Reading an antibody interface with a sporulation protein

The starting design is an antibody Fv whose heavy chain (HC) and light chain (LC) sit against a largely helical surface of the stage 0 sporulation protein A homolog from Halarsenatibacter silvermanii, or possibly one domain of it.

Target: MLVIDDNSSARKISEEYLQAFGFRTELAVDGETVLEKMKEAETSYDLLLMDWKLPGINGLEAAQKIREEYAVQTRSEIILVSAFDREEIMTEPGSRYISDFLIKPFSPSSLFDTIMDVFGYSGRDIVQE

Starting design: VH: EVQLVESGGGLVQPGGSLRLSCAASGFTSGYKVVHWVRQAPGKGLEWVGLIFLKLTISIYDPKFQDRATISADNSKNTAYLQMNSLRAEDTAVYYCARSGKRGVEYWGQGTLVTVSS VL: DIQMTQSPSSLSASVGDRVTITCRASRDLSNRVNWYQQKPGKAPKVLIYYASNLGEGVPSRFSGSGSGTDYTLTISSLQPEDFATYYCLQNVIPPLTFGQGTKVEIK

Modelled complex:
């Protein structure tokens, strides 16, 4: 799991939640560092928990580059984290590259629900074969 | 039809290990979660952990985390529970269960593990 | 960990009785509660999910209610086949935790 947030407190809280769930975590402070980690990774990250508002390229721009430019990482699921509501995010061109959204501040339970919806089956839609 | 079948139970000595299998059939493709739940004789249900099959990542109840491993072989549609350093209190029926539309929904029949000196 | 306390631990009731089982949590569950029925020698079966939704093929005499920390399973008219142990489960955060169970005996 990779947590991308420029706020050190938010980044630490997200790391603590994911680690408490049993996930291995790595951290990045901006969109450019995310892309460097994608290039250097020996294996793909399973999940990116990525803030929308980042210094340099924003979270949606980073998501677009990941989907279009990094074939190994195209299987990564991207959860966009934002203080802004879903409607505002959905007007952005990059929103189509996002697996799901999470509004801050979020609880451990809302994070776990979002992960279960992206990777598990909990009474939500599944891809039909 | 959805089916889960546990196997690998039996008699084990204290300090030994168990390796249980959970073979699944009748599931559609997609993202899936398998749980391991146990029940000591005459006692309640106790969650051991889960695995996200696509990620091959496991989450455990902390009391099992240092001696339990949940894994999967997606090519065989099978999940596994390995537990080491077994004690008498680990005697239980072990269930695997799979998430569905209604949460932890599909359950196997269970396999009994008896830990006895 | 979220603690789940069921009451009563056991009960005995007649066919046709209304039965109520409660589950109290150590924190708000936001309706992320399932109820299971387990008959002797069998695996659990989901009765209620997300606090109030009926599971597949579950008779309408079963219902779930509650909010916050207090949740209830109700059997409106107990039938002989309802002899079982009932469990609540929180699916809010790991570790997932069950209540200790309620054994229902029918005369």
């Amino acid at each position: 799991m990779l947590v991308i947030d420029d706020n050190s407190s938010a980044r630490k809280i997200s790391e603590e939640y994911l680690q408490a769930f049993g996930f291995r975590t790595e951290l990045a402070v901006d969109g450019e560092t995310v892309l460097e980690k994608m290039k250097e990774a020996e294996t793909s990250y399973d999940l990116l928990l990525m803030d929308w508002k980042l210094p340099g390229i924003n979270g949606l721009e980073a998501a677009q580059k990941i989907r279009e430019e990094y074939a190994v990482q195209t299987r990564s699921e991207i959860i966009l984290v934002s203080a802004f509501d879903r409607e505002e995010i959905m007007t952005e061109p990059g929103s189509r590259y996002i697996s799901d959204f999470l509004i801050k501040p979020f609880s451990p339970s809302s994070l776990f629900d979002t992960i279960m919806d992206v990777f598990g089956y909990s009474g939500r839609d599944i891809v039909q074969e | 039809e959805v089916q889960l079948v546990e196997s690998g139970g039996g008699l084990v000595q204290p300090g030994g290990s168990l390796r249980l299998s959970c073979a699944a059939s009748g599931f559609t493709s997609g993202y899936k979660v398998v749980h391991w739940v146990r029940q000591a004789p005459g006692k309640g249900l106790e969650w051991v952990g889960l695995i996200f099959l696509k990620l091959t990542i496991s989450i455990y109840d902390p009391k099992f985390q240092d001696r339990a491993t949940i894994s999967a072989d997606n090519s065989k549609n099978t999940a596994y529970l390995q537990m080491n350093s077994l004690r008498a209190e680990d005697t239980a029926v072990y269930y695997c269960a799979r998430s569905g539309k209604r949460g932890v929904e599909y359950w196997g029949q269970g396999t009994l593990v008896t830990v006895s000196s | 960990d979220i603690q789940m306390t069921q009451s009563p631990s056991s009960l005995s009731a007649s066919v046709g009785d209304r039965v109520t089982i409660t589950c109290r949590a150590s924190r708000d569950l936001s309706n992320r509660v399932n109820w299971y029925q387990q008959k002797p020698g069998k695996a659990p079966k989901v009765l209620i999910y997300y606090a109030s939704n009926l599971g597949e093929g579950v008779p309408s005499r079963f219902s779930g209610s509650g909010s916050g920390t207090d949740y209830t399973l109700t059997i409106s008219s107990l039938q002989p086949e309802d002899f079982a142990t009932y469990y609540c489960l929180q699916n809010v955060i790991p570790p997932l935790t069950f209540g200790q169970g309620t054994k229902v005996e029918i005369k």

Numbering is sequential along each chain, and residues without an HC or LC label belong to the target. CDR-H2 covers a hydrophobic patch around F23, M116 and F119, CDR-H1 and CDR-H3 lie along F119 to G123, and the LC meets F21 and P108 to D113. Every structure and change in binding described here is computed, not measured. Each step is compared with the working design, the best so far.

1. HC I59 rests on F21 and F23, HC K101 on Y121 and G123, and LC I93 on P108 and S109. With HC I to G at position 59, HC K to R at 101 and LC I to G at 93, is binding tightened or loosened? Prediction: loosened, by the look of it. No reliable pose emerges. The glycines strip away two hydrophobic side chains, a plausible cause, though no substitution is isolated.

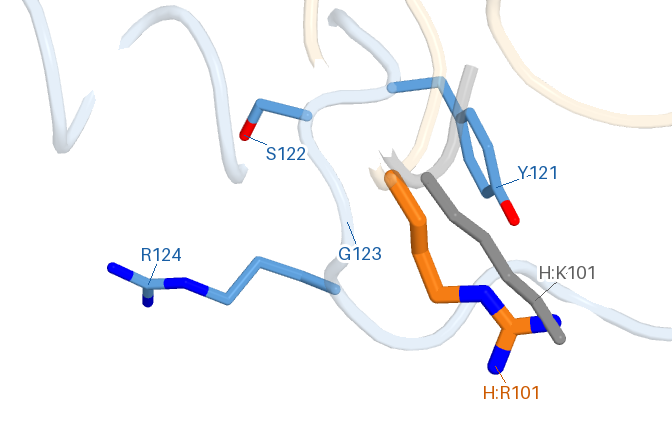
HC K to R at 101, laid onto the earlier pose near Y121 to R124, with the old side chain gray, the new orange and target residues blue. Only one of the repeated predictions is pictured each time, with dashes for its possible hydrogen bonds; only those that persist from model to model count as bonds in the text.

2. HC T28 grazes I126, HC V33 lies against M116 and G120, and HC K54 pairs with E77. What do HC T to S at position 28, V to P at 33 and K to R at 54 do to the interaction? Prediction: they loosen it. The binder cannot be placed confidently. Proline may distort CDR-H1, but the other substitutions could contribute.

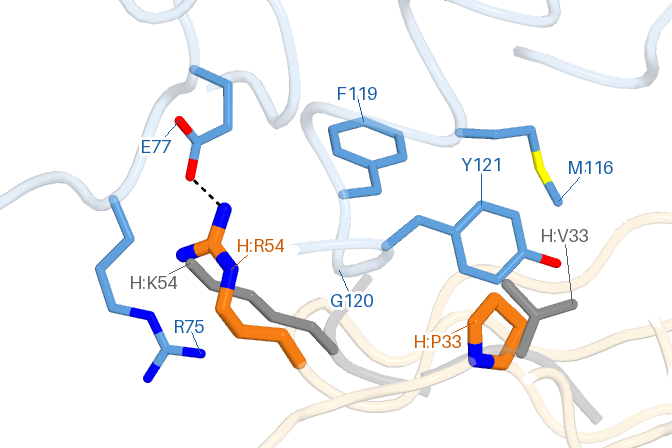
HC K to R at 54 and V to P at 33, with E77, M116 and F119.

3. HC F52 nestles among F23, I115, M116 and F119, while HC R102 has no lasting contact. Is HC F to L at position 52, with R to N at 102, affinity-enhancing, affinity-reducing or neutral? Prediction: affinity-reducing. The pose is uncertain. Leucine perhaps fills this patch less well than a flat aromatic ring.

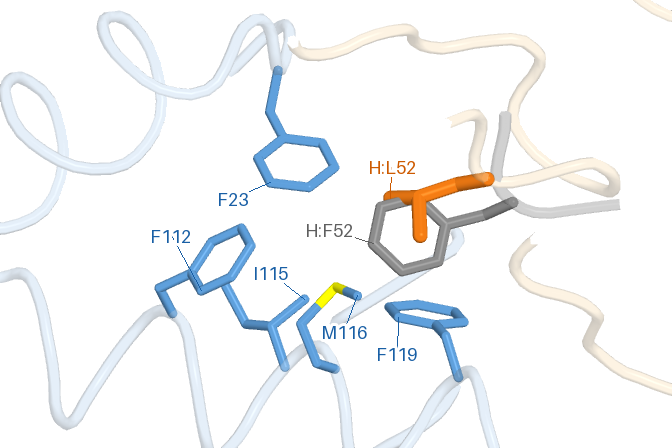
HC F to L at 52, with F23, I115, M116 and F119.

4. Besides HC F52 on its patch, HC S99 brushes M116 and Y121, and LC I93 covers P108 and S109. Do HC F to M at position 52, HC S to R at 99 and LC I to A at 93 make the association less stable? Prediction: yes. No dependable pose remains. Lost packing and crowding by arginine are both possible.

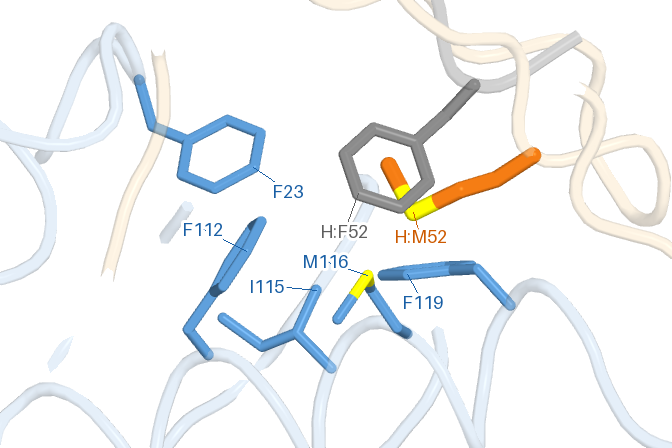
HC F to M at 52, with F23, I115, M116 and F119.

5. HC G30, in CDR-H1, makes no regular contact. With HC G to D at position 30, is binding tightened or loosened? Prediction: tightened, and this becomes the working design. The pose shifts, and HC D30 skims G120 and Y121. Such light contact explains little; replacing glycine may steady the loop.

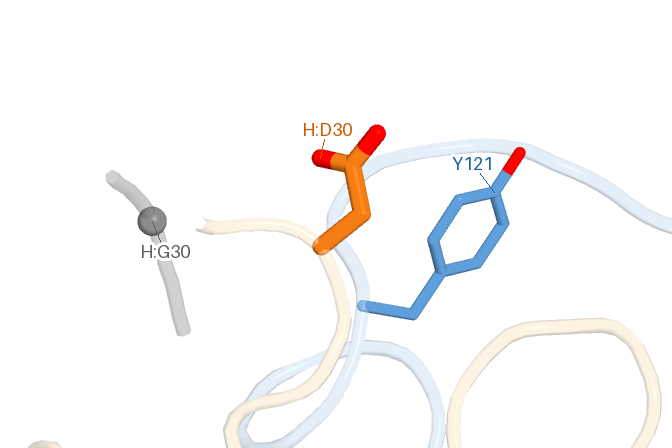
HC G to D at 30 near Y121, with the old binder laid onto the new pose.

6. HC S99, at the base of CDR-H3, just reaches M116. What does HC S to T at position 99 do to the interaction? Prediction: it loosens it greatly. One added methyl group leaves no credible pose. The faint contact does not explain this, but there may be little room here, or the loop may not tolerate branching.

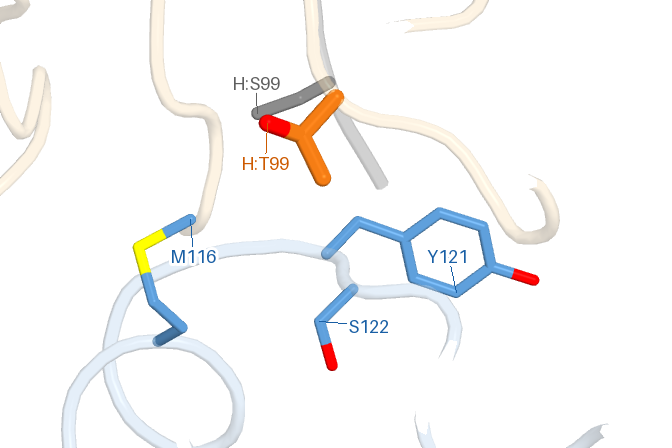
HC S to T at 99, with M116, Y121 and S122.

7. HC D30 skims G120 and Y121, HC F52 meets F23, M116 and F119, and HC G100 grazes Y121. How would you classify the affinity effect of HC D to S at position 30, F to I at 52 and G to P at 100? Prediction: strongly affinity-reducing. The placement is unresolved. Losing the ring or constraining CDR-H3 with proline could each be responsible.

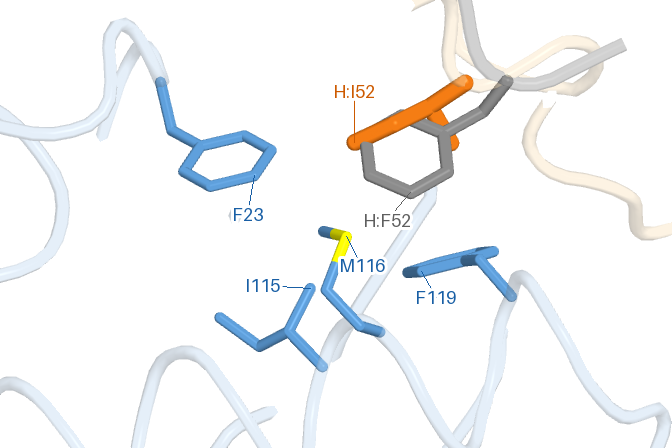
HC F to I at 52, with F23, I115, M116 and F119.

8. HC K101 leans on Y121, HC R102 has no persistent partner, and LC I93 sits on F21 and P108. Do HC K to R at position 101, HC R to K at 102 and LC I to L at 93 destabilize the association? Prediction: no, it becomes more stable, and all three carry forward. HC R101 keeps Y121 and adds a salt bridge to D117, LC L93 adds S109, and HC K102 stays free. Either new contact may help. The same arginine appears in step 1, which points suspicion there toward the glycines.

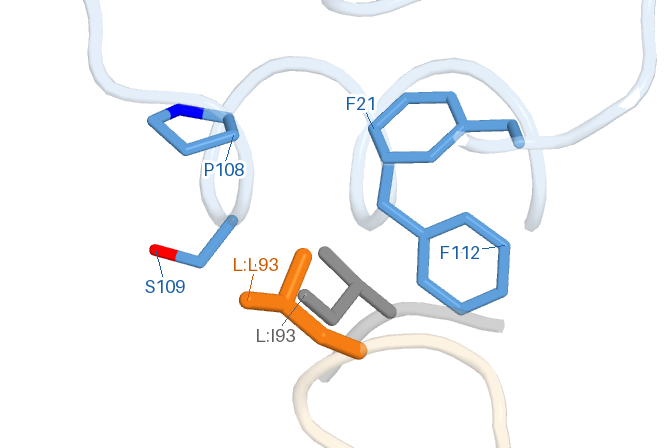
LC I to L at 93, with F21, P108, S109 and F112.

9. HC F52 occupies its hydrophobic patch, HC I57 lies against F23 and D46, and HC S99 brushes M116 and Y121. With HC F to W at position 52, I to L at 57 and S to N at 99, is binding tightened or loosened? Prediction: much loosened. No convincing pose is found. Tryptophan may be too large, but enlarging HC S99 is already costly alone in step 6.

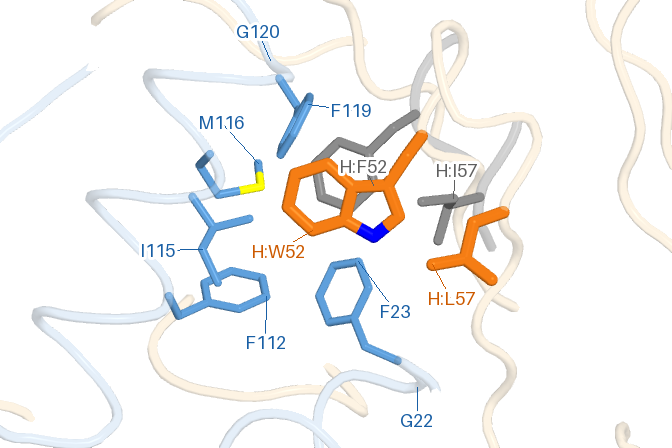
HC F to W at 52 and I to L at 57, with F23, M116 and F119.

10. HC R101 engages D117 and Y121, and LC P94 presses on F21 and F112. What do HC R to Q at position 101 and LC P to L at 94 do to the interaction? Prediction: they loosen it. The binder adopts a different pose, with HC Q101 on T43 and LC L94 against A71 and backbone-bonded to E69. Removing both a charge and a rigid ring may unseat it.

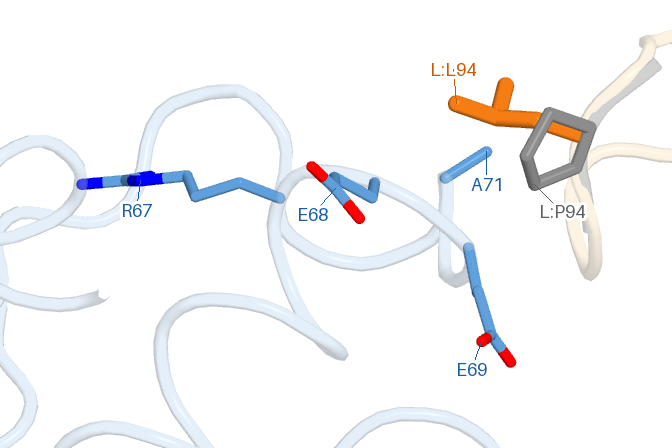
LC P to L at 94 near E69 and A71, with the old binder laid onto the new pose.

11. HC D30 lightly meets G120, Y121 and G123, while HC L55 rests on D46 and F119. Is HC D to N at position 30, with L to I at 55, affinity-enhancing, affinity-reducing or neutral? Prediction: affinity-enhancing, so both join the working design. HC N30 still skims G120 and Y121, HC I55 keeps the same partners, and LC R32 gains packing on D113. These small differences leave the cause unclear, though HC position 30 apparently needs no negative charge.

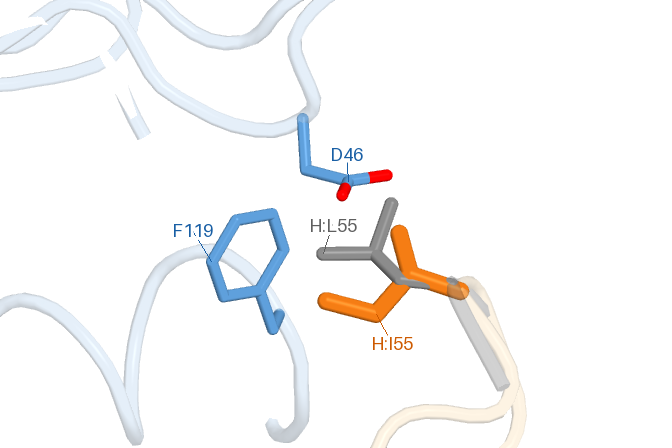
HC L to I at 55, with D46 and F119.

12. HC N30 skims G120 and Y121, HC R101 holds D117 and Y121, and LC V92 grazes S109 and F112. Do HC N to Y at position 30, HC R to Y at 101 and LC V to R at 92 make the association less stable? Prediction: yes, far less. The pose shifts. LC R92 gains a salt bridge to D113, and HC I59 and LC L96 reach F112, but both tyrosines make only glancing contact. The D117 bridge goes, as do HC V33's packing on M116 and the backbone hydrogen bonds from HC K32 to G120 and HC G100 to Y121. Those losses seem to outweigh the gains.

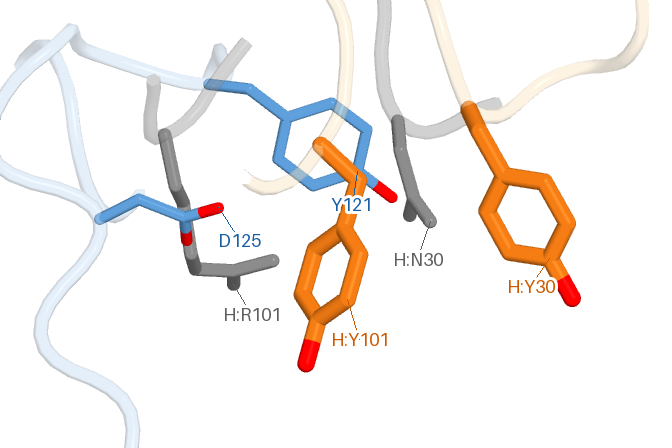
HC R to Y at 101 and N to Y at 30 near Y121 and D125, with the old binder laid onto the new pose.

13. LC R32 packs and forms a salt bridge with D113, and LC N91 brushes F112 and D113. With LC R to Y at position 32 and N to Y at 91, is binding tightened or loosened? Prediction: loosened. LC Y32 hydrogen-bonds to D113, and LC Y91 only skims F112. A neutral hydroxyl is probably a poorer partner for aspartate, although neither substitution is tested alone.

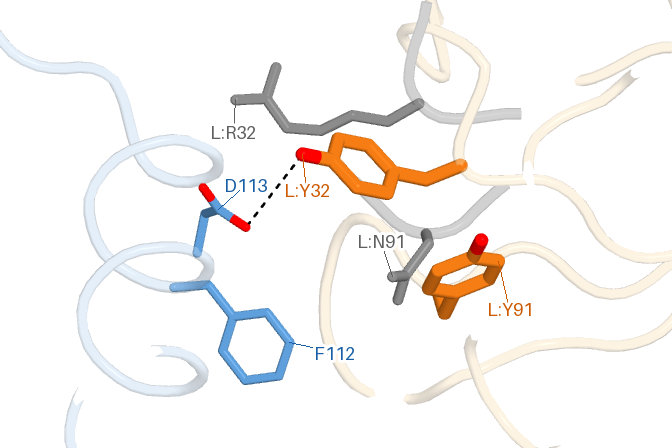
LC R to Y at 32 and N to Y at 91, with F112 and D113.

14. HC G100 hydrogen-bonds to Y121 through its backbone. What does HC G to Y at position 100 do to the interaction? Prediction: it loosens it. The pose shifts, and HC Y100 scarcely reaches Y121. HC K102 picks up Y121 and takes over the D117 bridge from HC R101, while HC K32 loses its G120 bond and HC V33 loses M116. The loop likely needs glycine's small size or flexibility.

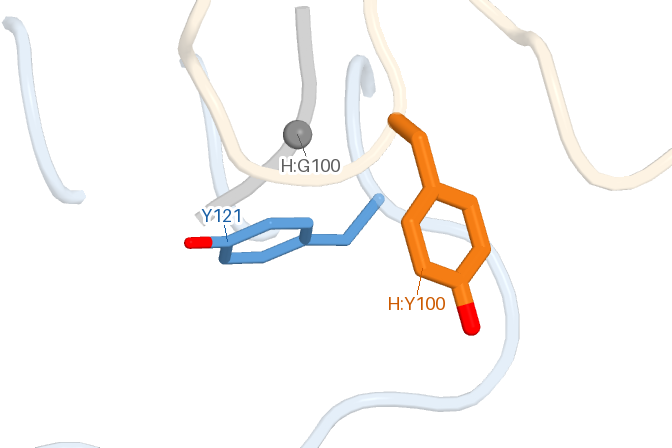
HC G to Y at 100, with Y121.

15. HC I57 lies against F23 and D46, and LC V92 grazes S109 and F112. How would you classify the affinity effect of HC I to H at position 57 with LC V to A at 92? Prediction: affinity-enhancing, and both are kept. HC H57 packs on G22 and F23 and hydrogen-bonds to the F21 backbone. The LC A92 backbone bonds to S109, which LC R32 now also touches, while HC G100 loses its Y121 bond. Histidine may suit exposed loop backbone, and alanine may allow a closer approach; the credit cannot be divided.

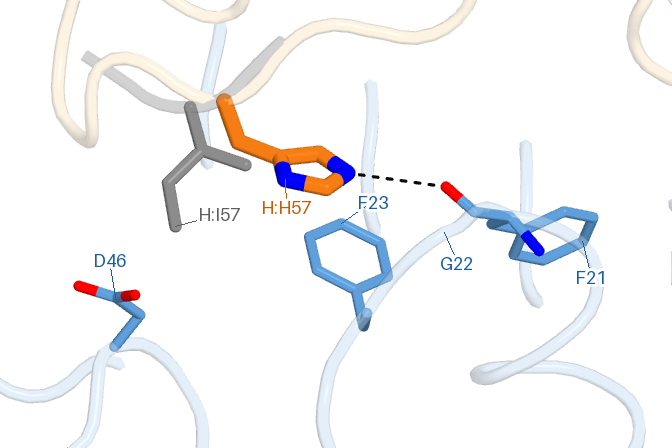
HC I to H at 57, with F21, G22, F23 and D46.

16. HC H57 engages F21, G22 and F23, and LC P94 presses on F21 and F112. Do HC H to M at position 57 and LC P to L at 94 destabilize the association? Prediction: yes, greatly. No trustworthy pose survives. Methionine cannot supply histidine's side-chain hydrogen bond, and the proline substitution also features in step 10's loss, so either may matter.

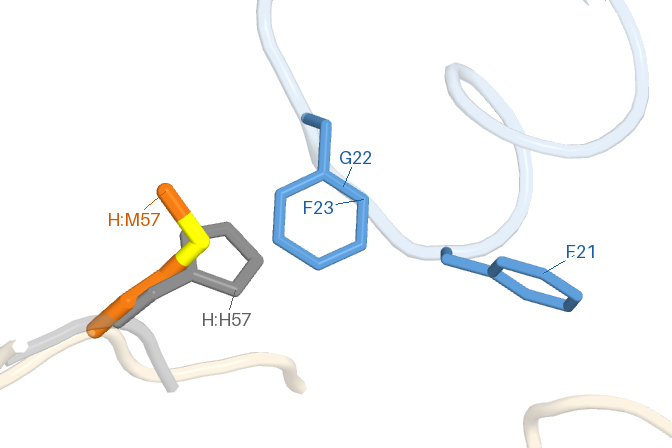
HC H to M at 57, with F21, G22 and F23.

The best design overall comes from step 15. It has a confidently modelled interface and is predicted to bind far better than the start, carrying HC N30, I55, H57, R101 and K102 with LC A92 and L93.

Final design: VH: EVQLVESGGGLVQPGGSLRLSCAASGFTSNYKVVHWVRQAPGKGLEWVGLIFLKITHSIYDPKFQDRATISADNSKNTAYLQMNSLRAEDTAVYYCARSGRKGVEYWGQGTLVTVSS VL: DIQMTQSPSSLSASVGDRVTITCRASRDLSNRVNWYQQKPGKAPKVLIYYASNLGEGVPSRFSGSGSGTDYTLTISSLQPEDFATYYCLQNALPPLTFGQGTKVEIK

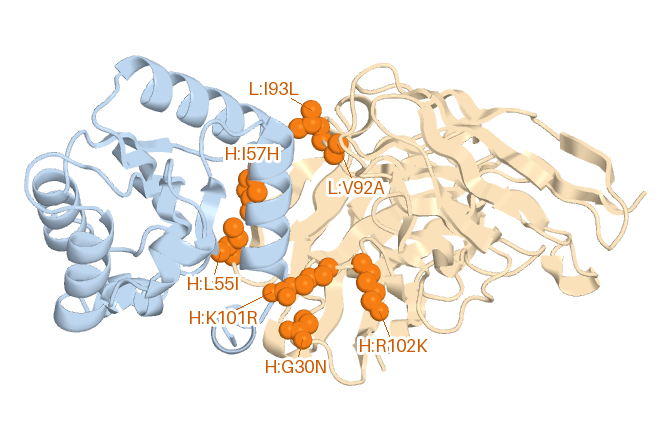
The whole final complex, target pale blue and binder pale orange, with side chains that differ from the start as orange spheres.

What does this target want? The predictions favor hydrophobic cover at the center: HC F52 on F23, I115, M116 and F119, flanked by HC V33 and I55, with HC I59, LC L93 and LC P94 around F21. They favor positive side chains at the acidic rim, HC K54 for E77 and LC R32 for D113. Arginine also suits HC position 101, though in the final model it packs and hydrogen-bonds with Y121 rather than bridging to D117. A polar ring at HC 57, modest polar residue at HC 30 and small residue at LC 92 complete the fit, with CDR-H1 backbone bonded to G120.

The predictions most directly discourage enlarging HC S99 or G100. Every variant that replaces HC F52 or LC P94, or shrinks LC residue 93, is also predicted to bind less well, but always alongside other substitutions, so those warnings are less certain.